# Nanobody design against a bacterial methyltransferase DNA-binding domain protein

The target is a bacterial methylated-DNA-[protein]-cysteine S-methyltransferase DNA-binding domain-containing protein.

Target sequence: MPYDPERHGPRRIVGPDFHARVYAVVVTVPAGQVTTYGDVAAHLGSRQVARHVGFALAALDPGQGTVPWHRVVNSRGQISPRRFDDAPSEQRRRLVDEGVAVAVDGQVERFDSIRHVF

Starting nanobody, numbered sequentially along the chain: EVQLVESGGGLVQAGGSLRLSCAASGSISSFSLMGWYRQAPGKQRVVVASILSDGDTYYSNSVKGRFTISRDNAKNTVYLQMNSLKPEDTAVYYCWLMDSSDKDYWGQGTQVTVSS

Backbone model:
């Protein structure tokens, strides 16, 4: 029987392997698209854990080149200013390299049209 | 260091099936995330499917409904069952593991070629 939150209640969301679950979801977002902390959290079971999604992405090891953390933006479609000292410019650079236009103020252009559907 | 060896690739006609296997040199029960990536000629390596230690699975949209990932901890092996293969599935398929420190491990790759 497939899991159904209306019948089975909320899954245990933040627990062992939570970071791995975040990474498993985020790696499926293709180049040229974006997602949000809330959309990833919702896919994992609850938008209430969106902040924990942010923590998981911030925890990525520099040698961890697989997870496209730069494709995750806030609910307004804006890049994050706080990943690293110069993180907004690195996130912007990676998005622009993938054909995603980002305005000077950090707004992803055409956000609703390139927002990934899980 | 963990060594990963893929097998099961080959040439198959469109609509056919293949089963890929990835044997690990050590226990895979200690890895939190495992999966398969693929790389078509001239393209970036992209995720196909992944599986967590508790058996939860994730798939790229391009393979949902056609591919199934599974794991056998006793055999230290991860599998990818590929059904309804299309020429677009032609790629080198890489086994991938992530340990508890978020370090990646990669196999050498196995070629899958789907002819029309």
């Amino acid at each position: 029987m497939p899991y159904d939150p209306e019948r089975h209640g909320p899954r245990r969301i933040v627990g062992p392997d939570f970071h791995a679950r975040v990474y498993a979801v985020v790696v499926t977002v293709p180049a040229g698209q974006v997602t949000t902390y809330g959309d990833v959290a919702a896919h994992l079971g609850s938008r209430q854990v969106a902040r924990h999604v942010g923590f998981a992405l911030a925890a990525l090891d520099p040698g961890q080149g697989t997870v496209p953390w730069h494709r995750v933006v806030n609910s307004r479609g804006q890049i994050s200013p706080r990943r690293f000292d110069d993180a907004p410019s690195e996130q912007r650079r990676r998005l622009v390299d993938e054909g995603v236009a980002v305005a000077v103020d950090g707004q992803v252009e055409r956000f609703d049209s390139i927002r990934h559907v899980f | 260091e963990v060594q990963l060896v893929e097998s099961g690739g080959g040439l198959v006609q469109a609509g056919g099936s293949l089963r890929l296997s990835c044997a690990a040199s050590g226990s895979i029960s200690s890895f939190s995330l495992m999966g398969w990536y693929r790389q078509a000629p001239g393209k970036q390596r992209v995720v196909v499917a992944s599986i967590l230690s508790d058996g939860d699975t994730y798939y790229s949209n391009s393979v949902k409904g056609r591919f199934t990932i599974s794991r056998d901890n006793a055999k230290n092996t991860v599998y990818l069952q590929m059904n309804s293969l299309k020429p677009e599935d032609t790629a080198v398929y890489y086994c991938w593991l992530m340990d508890s420190s978020d370090k990646d491990y990669w196999g050498q790759g196995t070629q899958v070629t789907v002819s029309s």

All structures and binding outcomes here are computed predictions, not measurements.

## Trial 1: Position 33

The first replacement is glycine in place of the binder's Leu33, a CDR1 residue that rests against target Ala24. When this change is modeled, the complex is greatly destabilized, and the starting design remains the parent sequence.

No reliable binding pose emerges. Glycine has no side chain to cover the alanine's methyl group, so a key hydrophobic contact is probably lost.

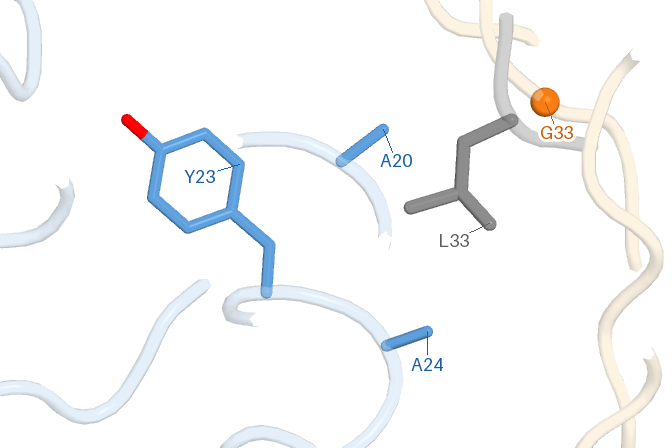
Glycine in place of Leu33, overlaid on the earlier pose near target Ala20, Tyr23 and Ala24, with the old side chain gray, the new residue orange and target residues blue. These views use one predicted model apiece and draw its polar contacts as dashes; some don't hold up in repeat predictions, and the text doesn't count them.

## Trial 2: Position 34

This trial puts valine in place of Met34, a CDR1 residue with no lasting target contact. The predicted interaction is strengthened, and the variant becomes the parent sequence.

Valine also stays clear of the target, while binder Met98 loses its packing against target Tyr23. The contacts do not explain the gain.

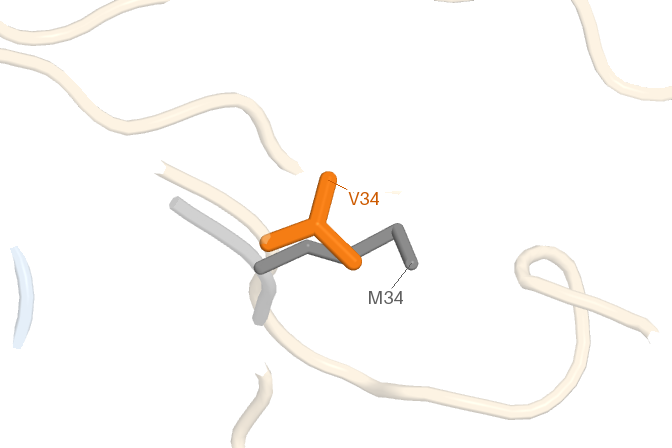
Valine in place of Met34, with no target residue near enough to show.

## Trial 3: Positions 50, 56 and 102

CDR2 receives threonine in place of Ser50 and glycine in place of Asp56, and CDR3 receives leucine in place of Asp102. On the target, Ser50 grazes Ala24, Asp56 forms a salt bridge with Arg21, and Asp102 lies against Leu60. Predicted binding is much stronger than in the parent sequence, and all three replacements are carried forward.

Thr50 packs against target Ala24 and hydrogen-bonds to its backbone, Gly56 gives up the salt bridge, and Leu102 meets target Tyr23 and Leu60. Binder Leu52 and Tyr58 gain contacts with target Ala24 and His43, respectively, and binder Asp54 no longer sits near target Asp17. Removing a charge from beside a leucine plausibly helps, but no replacement can be credited alone.

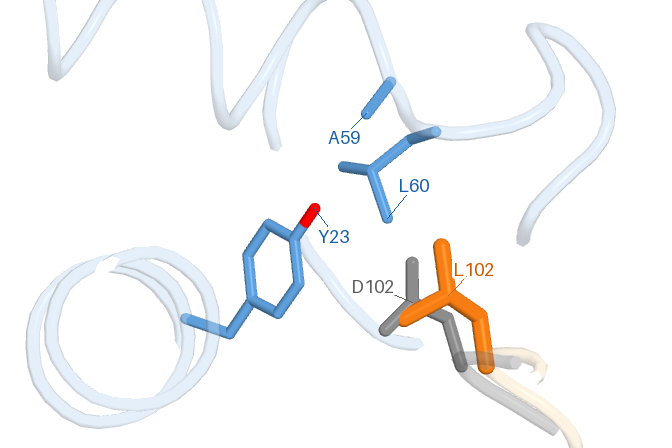
Leucine in place of Asp102, with target Tyr23, Ala59 and Leu60.

## Trial 4: Position 58

Here CDR2 has serine in place of Tyr58, whose ring lies against target Ala24, Val25 and His43. Predicted binding is impaired, and the parent sequence stays.

Serine only brushes target Ala24, Val25 and Thr28. Binder Thr50 and Leu52 also lose hold of target Ala24, although binder Tyr37 gains packing on target Thr66. The ring may support its neighbors as well as cover the helix.

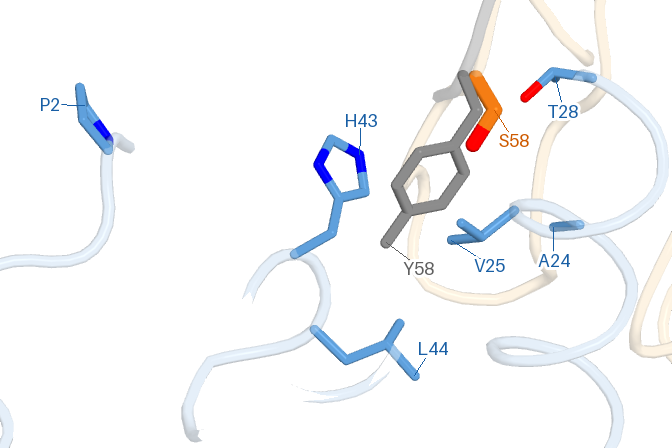
Serine in place of Tyr58, with target residues including Ala24, Val25, Thr28 and His43.

## Trial 5: Position 52

The replacement is phenylalanine in place of Leu52, which contacts target Ala20, Arg21 and Ala24 from CDR2. The modeled complex is strongly destabilized, so the leucine stays.

Phenylalanine still reaches target Ala20 and Arg21, but both it and binder Thr50 lose contact with target Ala24. The larger, rigid ring probably keeps CDR2 from settling against the helix.

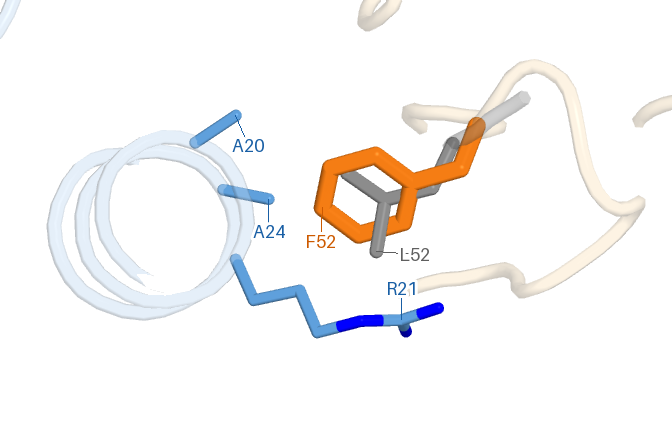
Phenylalanine in place of Leu52, with target Ala20, Arg21 and Ala24.

## Trial 6: Positions 50, 102 and 104

This trial combines serine in place of Thr50, glutamine in place of Leu102 and asparagine in place of Asp104. On the target, Thr50 holds Ala24, Leu102 packs against Tyr23 and Leu60, and CDR3's Asp104 hydrogen-bonds to Thr66. The computed interaction is strengthened, and this variant becomes the parent sequence.

Gln102 keeps the contact with target Leu60, hydrogen-bonds to the backbone of target Ala59 and Asp61, and bonds to target Gln64 through its own backbone. Asn104 bonds to target Thr66 and to both the side chain and backbone of target Gln64. Amides both donate and accept hydrogen bonds, which suits an exposed loop. This network probably outweighs the losses in CDR2, where positions 50 and 52 loosen from target Ala24 and Tyr58 leaves target His43.

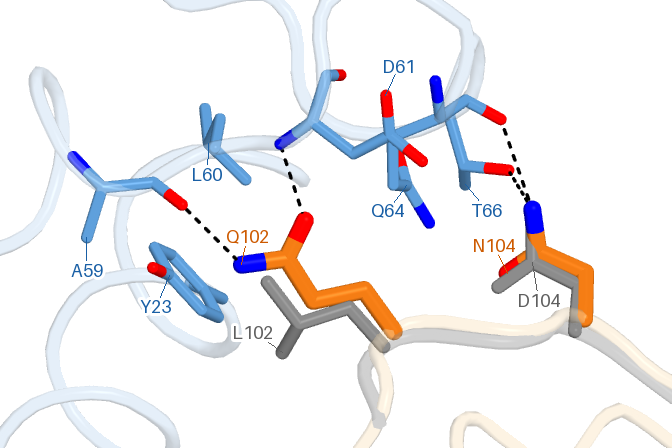
Glutamine in place of Leu102 and asparagine in place of Asp104, with target Tyr23, Ala59, Leu60, Asp61, Gln64 and Thr66.

## Trial 7: Positions 98, 100 and 102

CDR3 receives phenylalanine in place of Met98, threonine in place of Ser100 and asparagine in place of Gln102. Met98 skims target Tyr23, Gln64 and Val67, Ser100 has no steady partner, and Gln102 bonds to the target loop. Predicted binding is about as strong as in the parent sequence, which is retained.

Phe98 packs against target Tyr23, Leu60, Gln64 and Val67, while Thr100 stays free. Asn102 contacts target Leu60 and Asp61 but bonds only to the latter's backbone, and binder Asn104 loses a bond to target Gln64. Better packing may offset the lost hydrogen bonds.

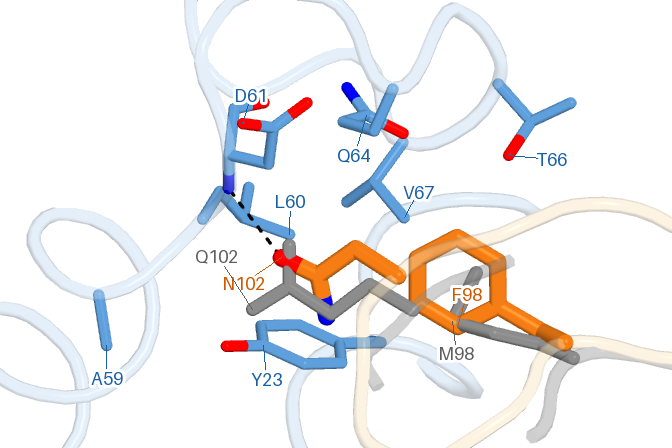
Asparagine in place of Gln102 and phenylalanine in place of Met98, with target residues including Tyr23, Leu60, Asp61, Gln64 and Val67.

## Trial 8: Positions 98, 102 and 104

The replacements are leucine in place of Met98, glycine in place of Gln102 and aspartate in place of Asn104. The methionine touches the target lightly, while the two amides bond to its loop from Ala59 to Thr66. Predicted binding is severely impaired, and none is kept.

Leu98 packs against target Tyr23 and Val67, but Gly102 makes no hydrogen bonds, and Asp104 leaves target Gln64 for Gly65 and Thr66. The loss of much of the loop network is the likely cause.

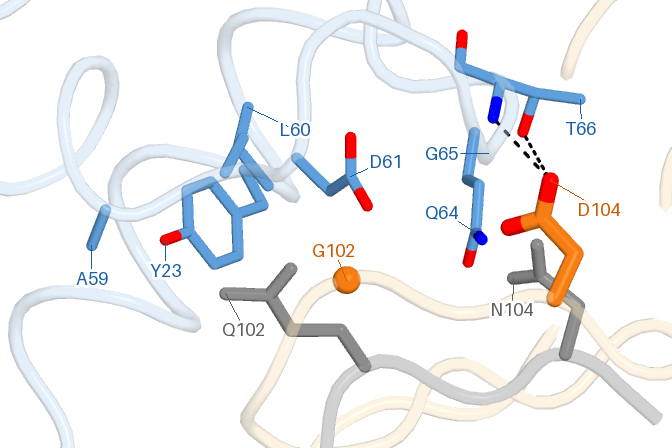
Glycine in place of Gln102 and aspartate in place of Asn104, with target residues including Leu60, Asp61, Gln64, Gly65 and Thr66.

## Trial 9: Position 54

This trial puts glutamate in place of Asp54, a CDR2 residue that pairs with target Arg21 but again lies near the negative target Asp17. The modeled complex is essentially unaffected, and the parent sequence stays.

Glutamate loses the salt bridge and remains near the like charge, which suggests that the bridge contributes little.

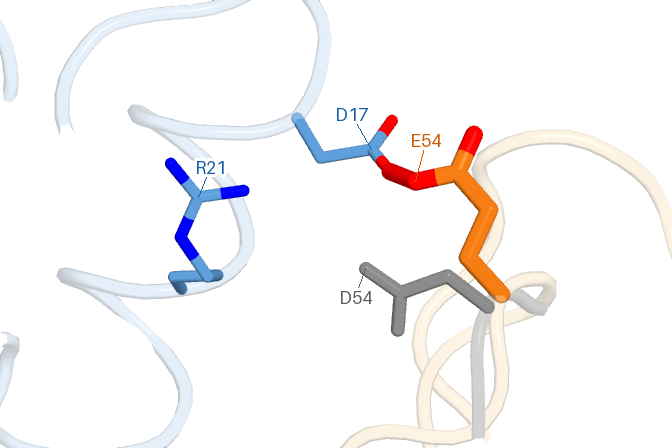
Glutamate in place of Asp54, with target Asp17 and Arg21.

## Trial 10: Positions 33, 58 and 104

The variant has glutamine in place of Leu33, valine in place of Tyr58 and glycine in place of Asn104. On the target, Leu33 covers Tyr23 and Ala24, Tyr58 covers Arg21, Ala24 and Val25, and Asn104 bonds to Gln64 and Thr66. The predicted interaction is greatly weakened, and the variant is dropped.

Gln33 bonds to the backbone of target Ala20, but it and Val58 pack only against target Ala24. Gly104 has no steady contact, and binder Gln102 loses its bond to target Gln64. Both helix and loop contacts suffer, so the cause may be shared.

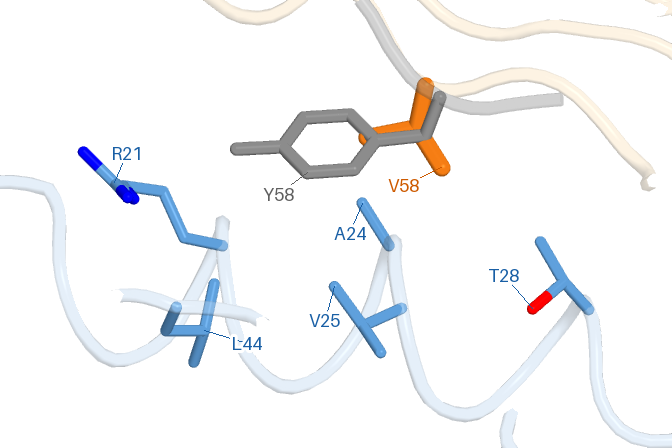
Valine in place of Tyr58, with target residues including Arg21, Ala24 and Val25.

## Trial 11: Positions 50, 52 and 53

CDR2 receives glycine in place of Ser50, methionine in place of Leu52 and isoleucine in place of Ser53. The serines graze target Ala24 and Asp17, respectively, and Leu52 packs against target Ala20 and Arg21. Computed binding is much weaker than in the parent sequence, which stands.

Gly50 loses contact, Met52 keeps only target Arg21, and Ile53 still grazes target Asp17. Binder Tyr58 slips off target Val25, though binder Met98 gains packing on target Tyr23. A looser fit of CDR2 on the helix probably accounts for the decline.

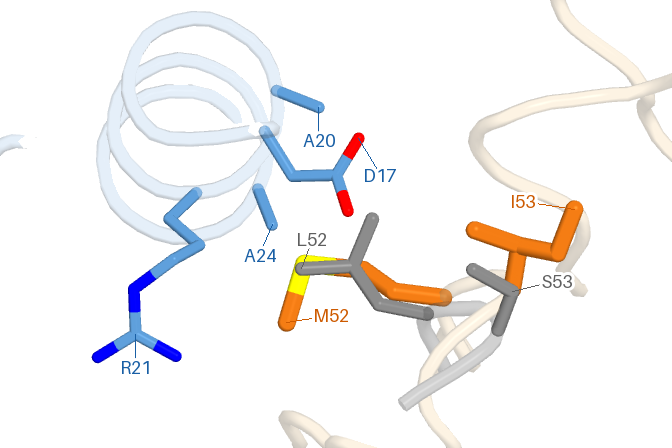
Methionine in place of Leu52 and isoleucine in place of Ser53, with target Asp17, Ala20, Arg21 and Ala24.

## Trial 12: Position 96

The replacement is leucine in place of Trp96, which rests on target Thr66 from the base of CDR3. Predicted binding is roughly preserved, and the tryptophan stays.

Leucine makes no steady target contact, so the ring's packing appears dispensable in this design.

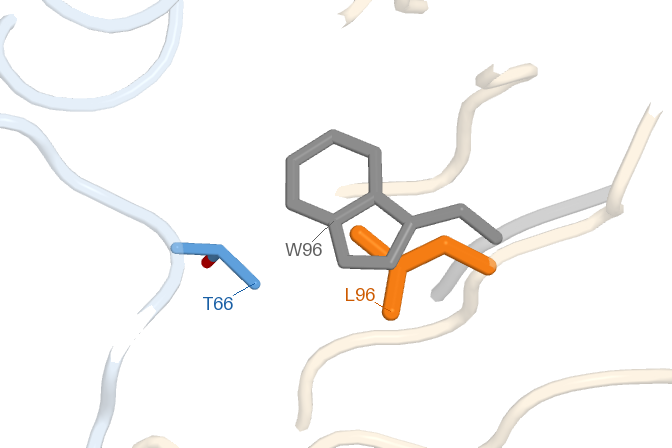
Leucine in place of Trp96, with target Thr66.

## Trial 13: Positions 31, 98 and 104

This trial combines isoleucine in place of Phe31, leucine in place of Met98 and aspartate in place of Asn104. Phe31 in CDR1 has no regular partner, Met98 makes light contacts, and Asn104 bonds to target Gln64 and Thr66. The modeled complex is strongly destabilized, and the parent sequence stays.

Ile31 remains free, Leu98 meets target Tyr23, and Asp104 shifts to target Gly65 and Thr66. Binder Gln102, though unchanged, loses its hydrogen bonds to the loop and gains packing on target Tyr23. Its bonds seem to depend on how the neighboring residues position CDR3.

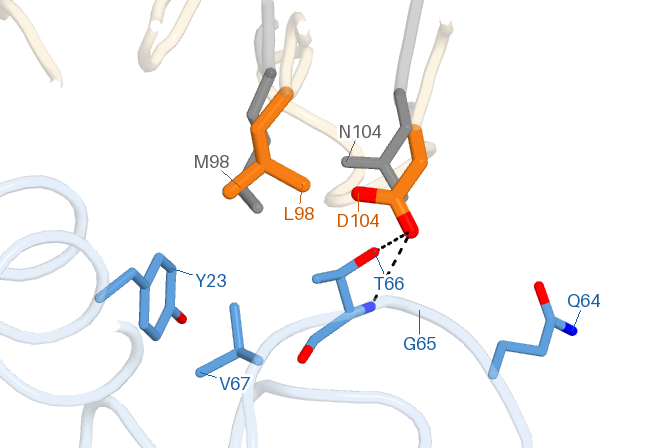
Aspartate in place of Asn104 and leucine in place of Met98, with target Tyr23, Gln64, Gly65, Thr66 and Val67.

## Trial 14: Positions 33, 96 and 98

The variant has tryptophan in place of Leu33 and leucine in place of both Trp96 and Met98. On the target, Leu33 covers Tyr23 and Ala24, Trp96 rests on Thr66, and Met98 skims Tyr23, Gln64 and Val67. The predicted interaction is greatly weakened, and nothing is carried forward.

The model finds no dependable pose. Leu96 is tolerated alone, so crowding by Trp33 is a plausible cause, although Leu98 also appears only in variants that fare badly.

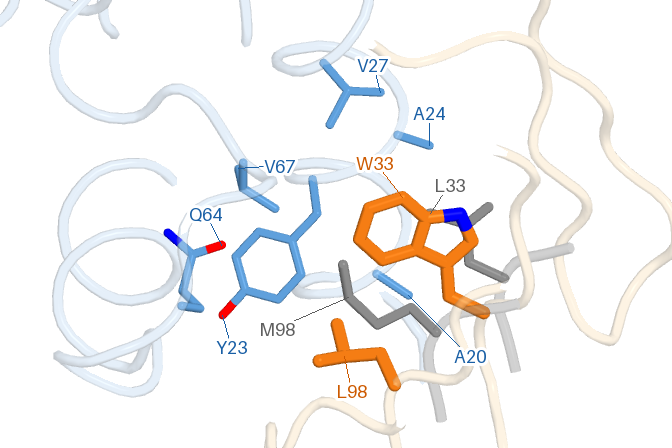
Tryptophan in place of Leu33 and leucine in place of Met98, with target residues including Tyr23, Ala24, Gln64 and Val67.

## Trial 15: Positions 53, 59 and 104

The replacements are glycine in place of Ser53, leucine in place of Tyr59 and aspartate in place of Asn104. On the target, Ser53 grazes Asp17, CDR2's Tyr59 grazes Thr28, and Asn104 bonds to Gln64 and Thr66. Predicted binding is weaker than in the parent sequence, which is retained.

Gly53 loses contact and Leu59 still grazes target Thr28. Asp104 bonds to target Gln64 and Thr66 but misses the Gln64 backbone. This may matter because aspartate, unlike asparagine, cannot donate a side-chain hydrogen bond to a backbone carbonyl.

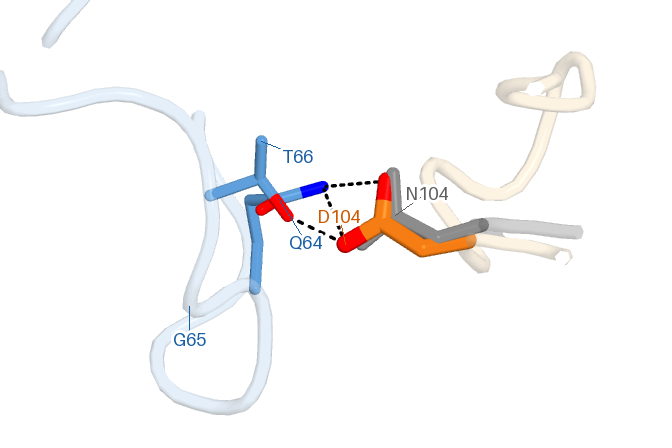
Aspartate in place of Asn104, with target Gln64, Gly65 and Thr66.

## Trial 16: Positions 31, 54 and 59

This trial has tyrosine in place of Phe31, glutamate in place of Asp54 and glycine in place of Tyr59. Phe31 has no steady contact, Asp54 pairs with target Arg21 near target Asp17, and Tyr59 brushes target Thr28. Predicted binding is about preserved, and the parent sequence stays.

Tyr31 remains free, Glu54 again loses the salt bridge, and Gly59 still brushes target Thr28. These positions appear peripheral.

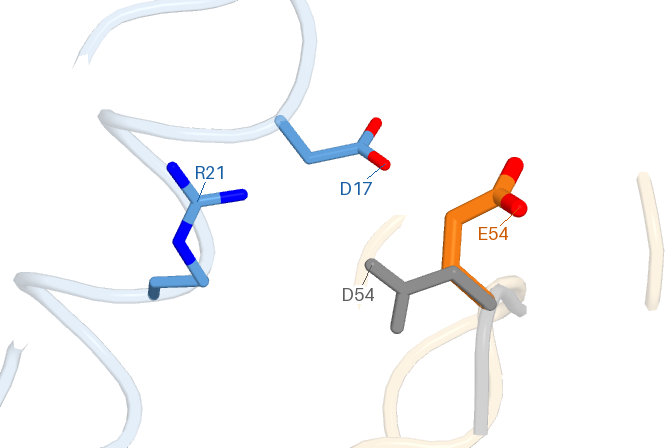
Glutamate in place of Asp54, with target Asp17 and Arg21.

## Trial 17: Positions 31, 52 and 58

The variant combines isoleucine in place of Phe31, phenylalanine in place of Leu52 and arginine in place of Tyr58. Phe31 has no steady contact, while the other two together cover target Ala20, Arg21, Ala24 and Val25. The modeled complex is severely destabilized, and the variant is dropped.

Its pose is too uncertain to assign contacts. Phe52 is already unfavorable alone, and Arg58 may add repulsion near target Arg21.

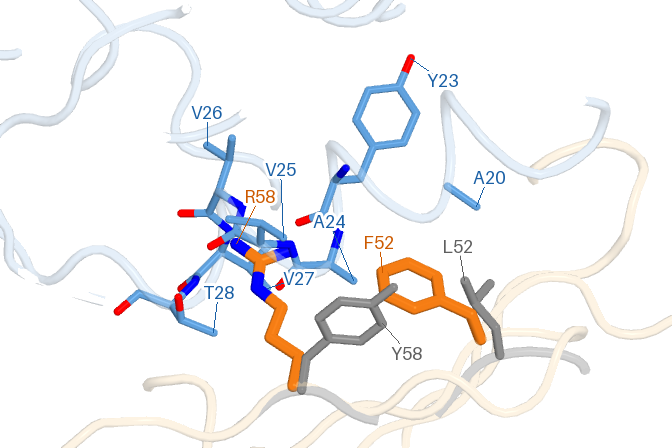
Arginine in place of Tyr58 and phenylalanine in place of Leu52, overlaid on the earlier pose near target residues including Ala20, Ala24, Val25 and Thr28.

## Trial 18: Positions 53, 54 and 58

CDR2 receives aspartate in place of Ser53, alanine in place of Asp54 and asparagine in place of Tyr58. On the target, Ser53 grazes Asp17, Asp54 lies near Asp17 and pairs with Arg21, and Tyr58 covers Arg21, Ala24 and Val25. The predicted interaction is largely preserved, and the parent sequence stays.

Asp53 has no steady contact, Ala54 only brushes target Asp17, and Asn58 packs against target Ala24 alone. Binder Met98 gains packing on target Tyr23. This gain and relief of the charge repulsion may compensate for the lost ring, so tyrosine is not indispensable.

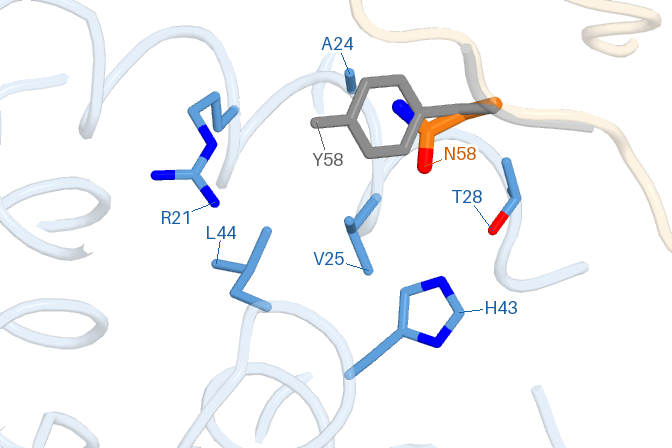
Asparagine in place of Tyr58, with target residues including Arg21, Ala24, Val25 and Thr28.

## The best design

The best design comes from trial 6. It has valine in place of Met34, glycine in place of Asp56, glutamine in place of Asp102 and asparagine in place of Asp104. It is predicted to bind far better than the starting nanobody, with a confidently modeled interface.

Final sequence: EVQLVESGGGLVQAGGSLRLSCAASGSISSFSLVGWYRQAPGKQRVVVASILSDGGTYYSNSVKGRFTISRDNAKNTVYLQMNSLKPEDTAVYYCWLMDSSQKNYWGQGTQVTVSS

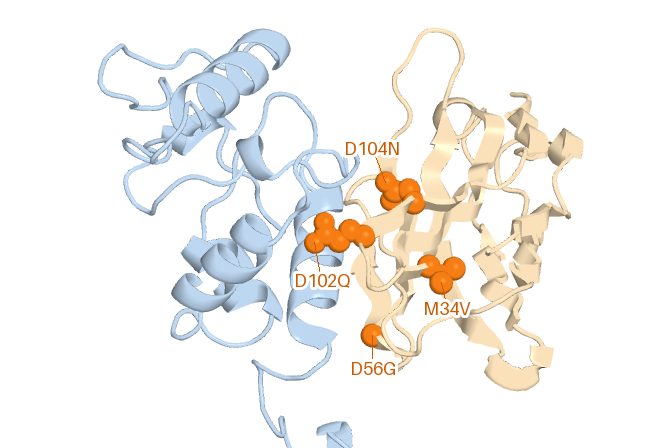
The final complex, with the target pale blue, the binder pale orange and side chains that differ from the start as orange spheres.

## What the target wants from a binder

On the target helix around Ala20 to Val25, the predictions favor medium-sized hydrophobic side chains, namely binder Leu33 and Leu52. Glycine at 33 and phenylalanine at 52 are each strongly unfavorable alone. Binder Tyr58 usefully extends this cover, although asparagine is tolerated in one combination.

On the target loop from Ala59 to Thr66, the predictions favor neutral amides that can bond to the backbone, namely binder Gln102 and Asn104. Variants that introduce glycine at either position, restore Asp104 or carry Leu98 all fare worse, though always alongside other replacements.

Binder Val34 is favored for reasons the contacts leave unexplained. The salt bridges to target Arg21 and the packing of binder Trp96 appear expendable. Framework residues Tyr37, Val47 and Asn61 contact target Thr66, Val27 and Thr28, and the Val117 backbone, respectively, but their importance is untested. Overall, the predictions favor keeping the leucines and amides, and avoiding changes that crowd the helix or pull CDR3 off the loop.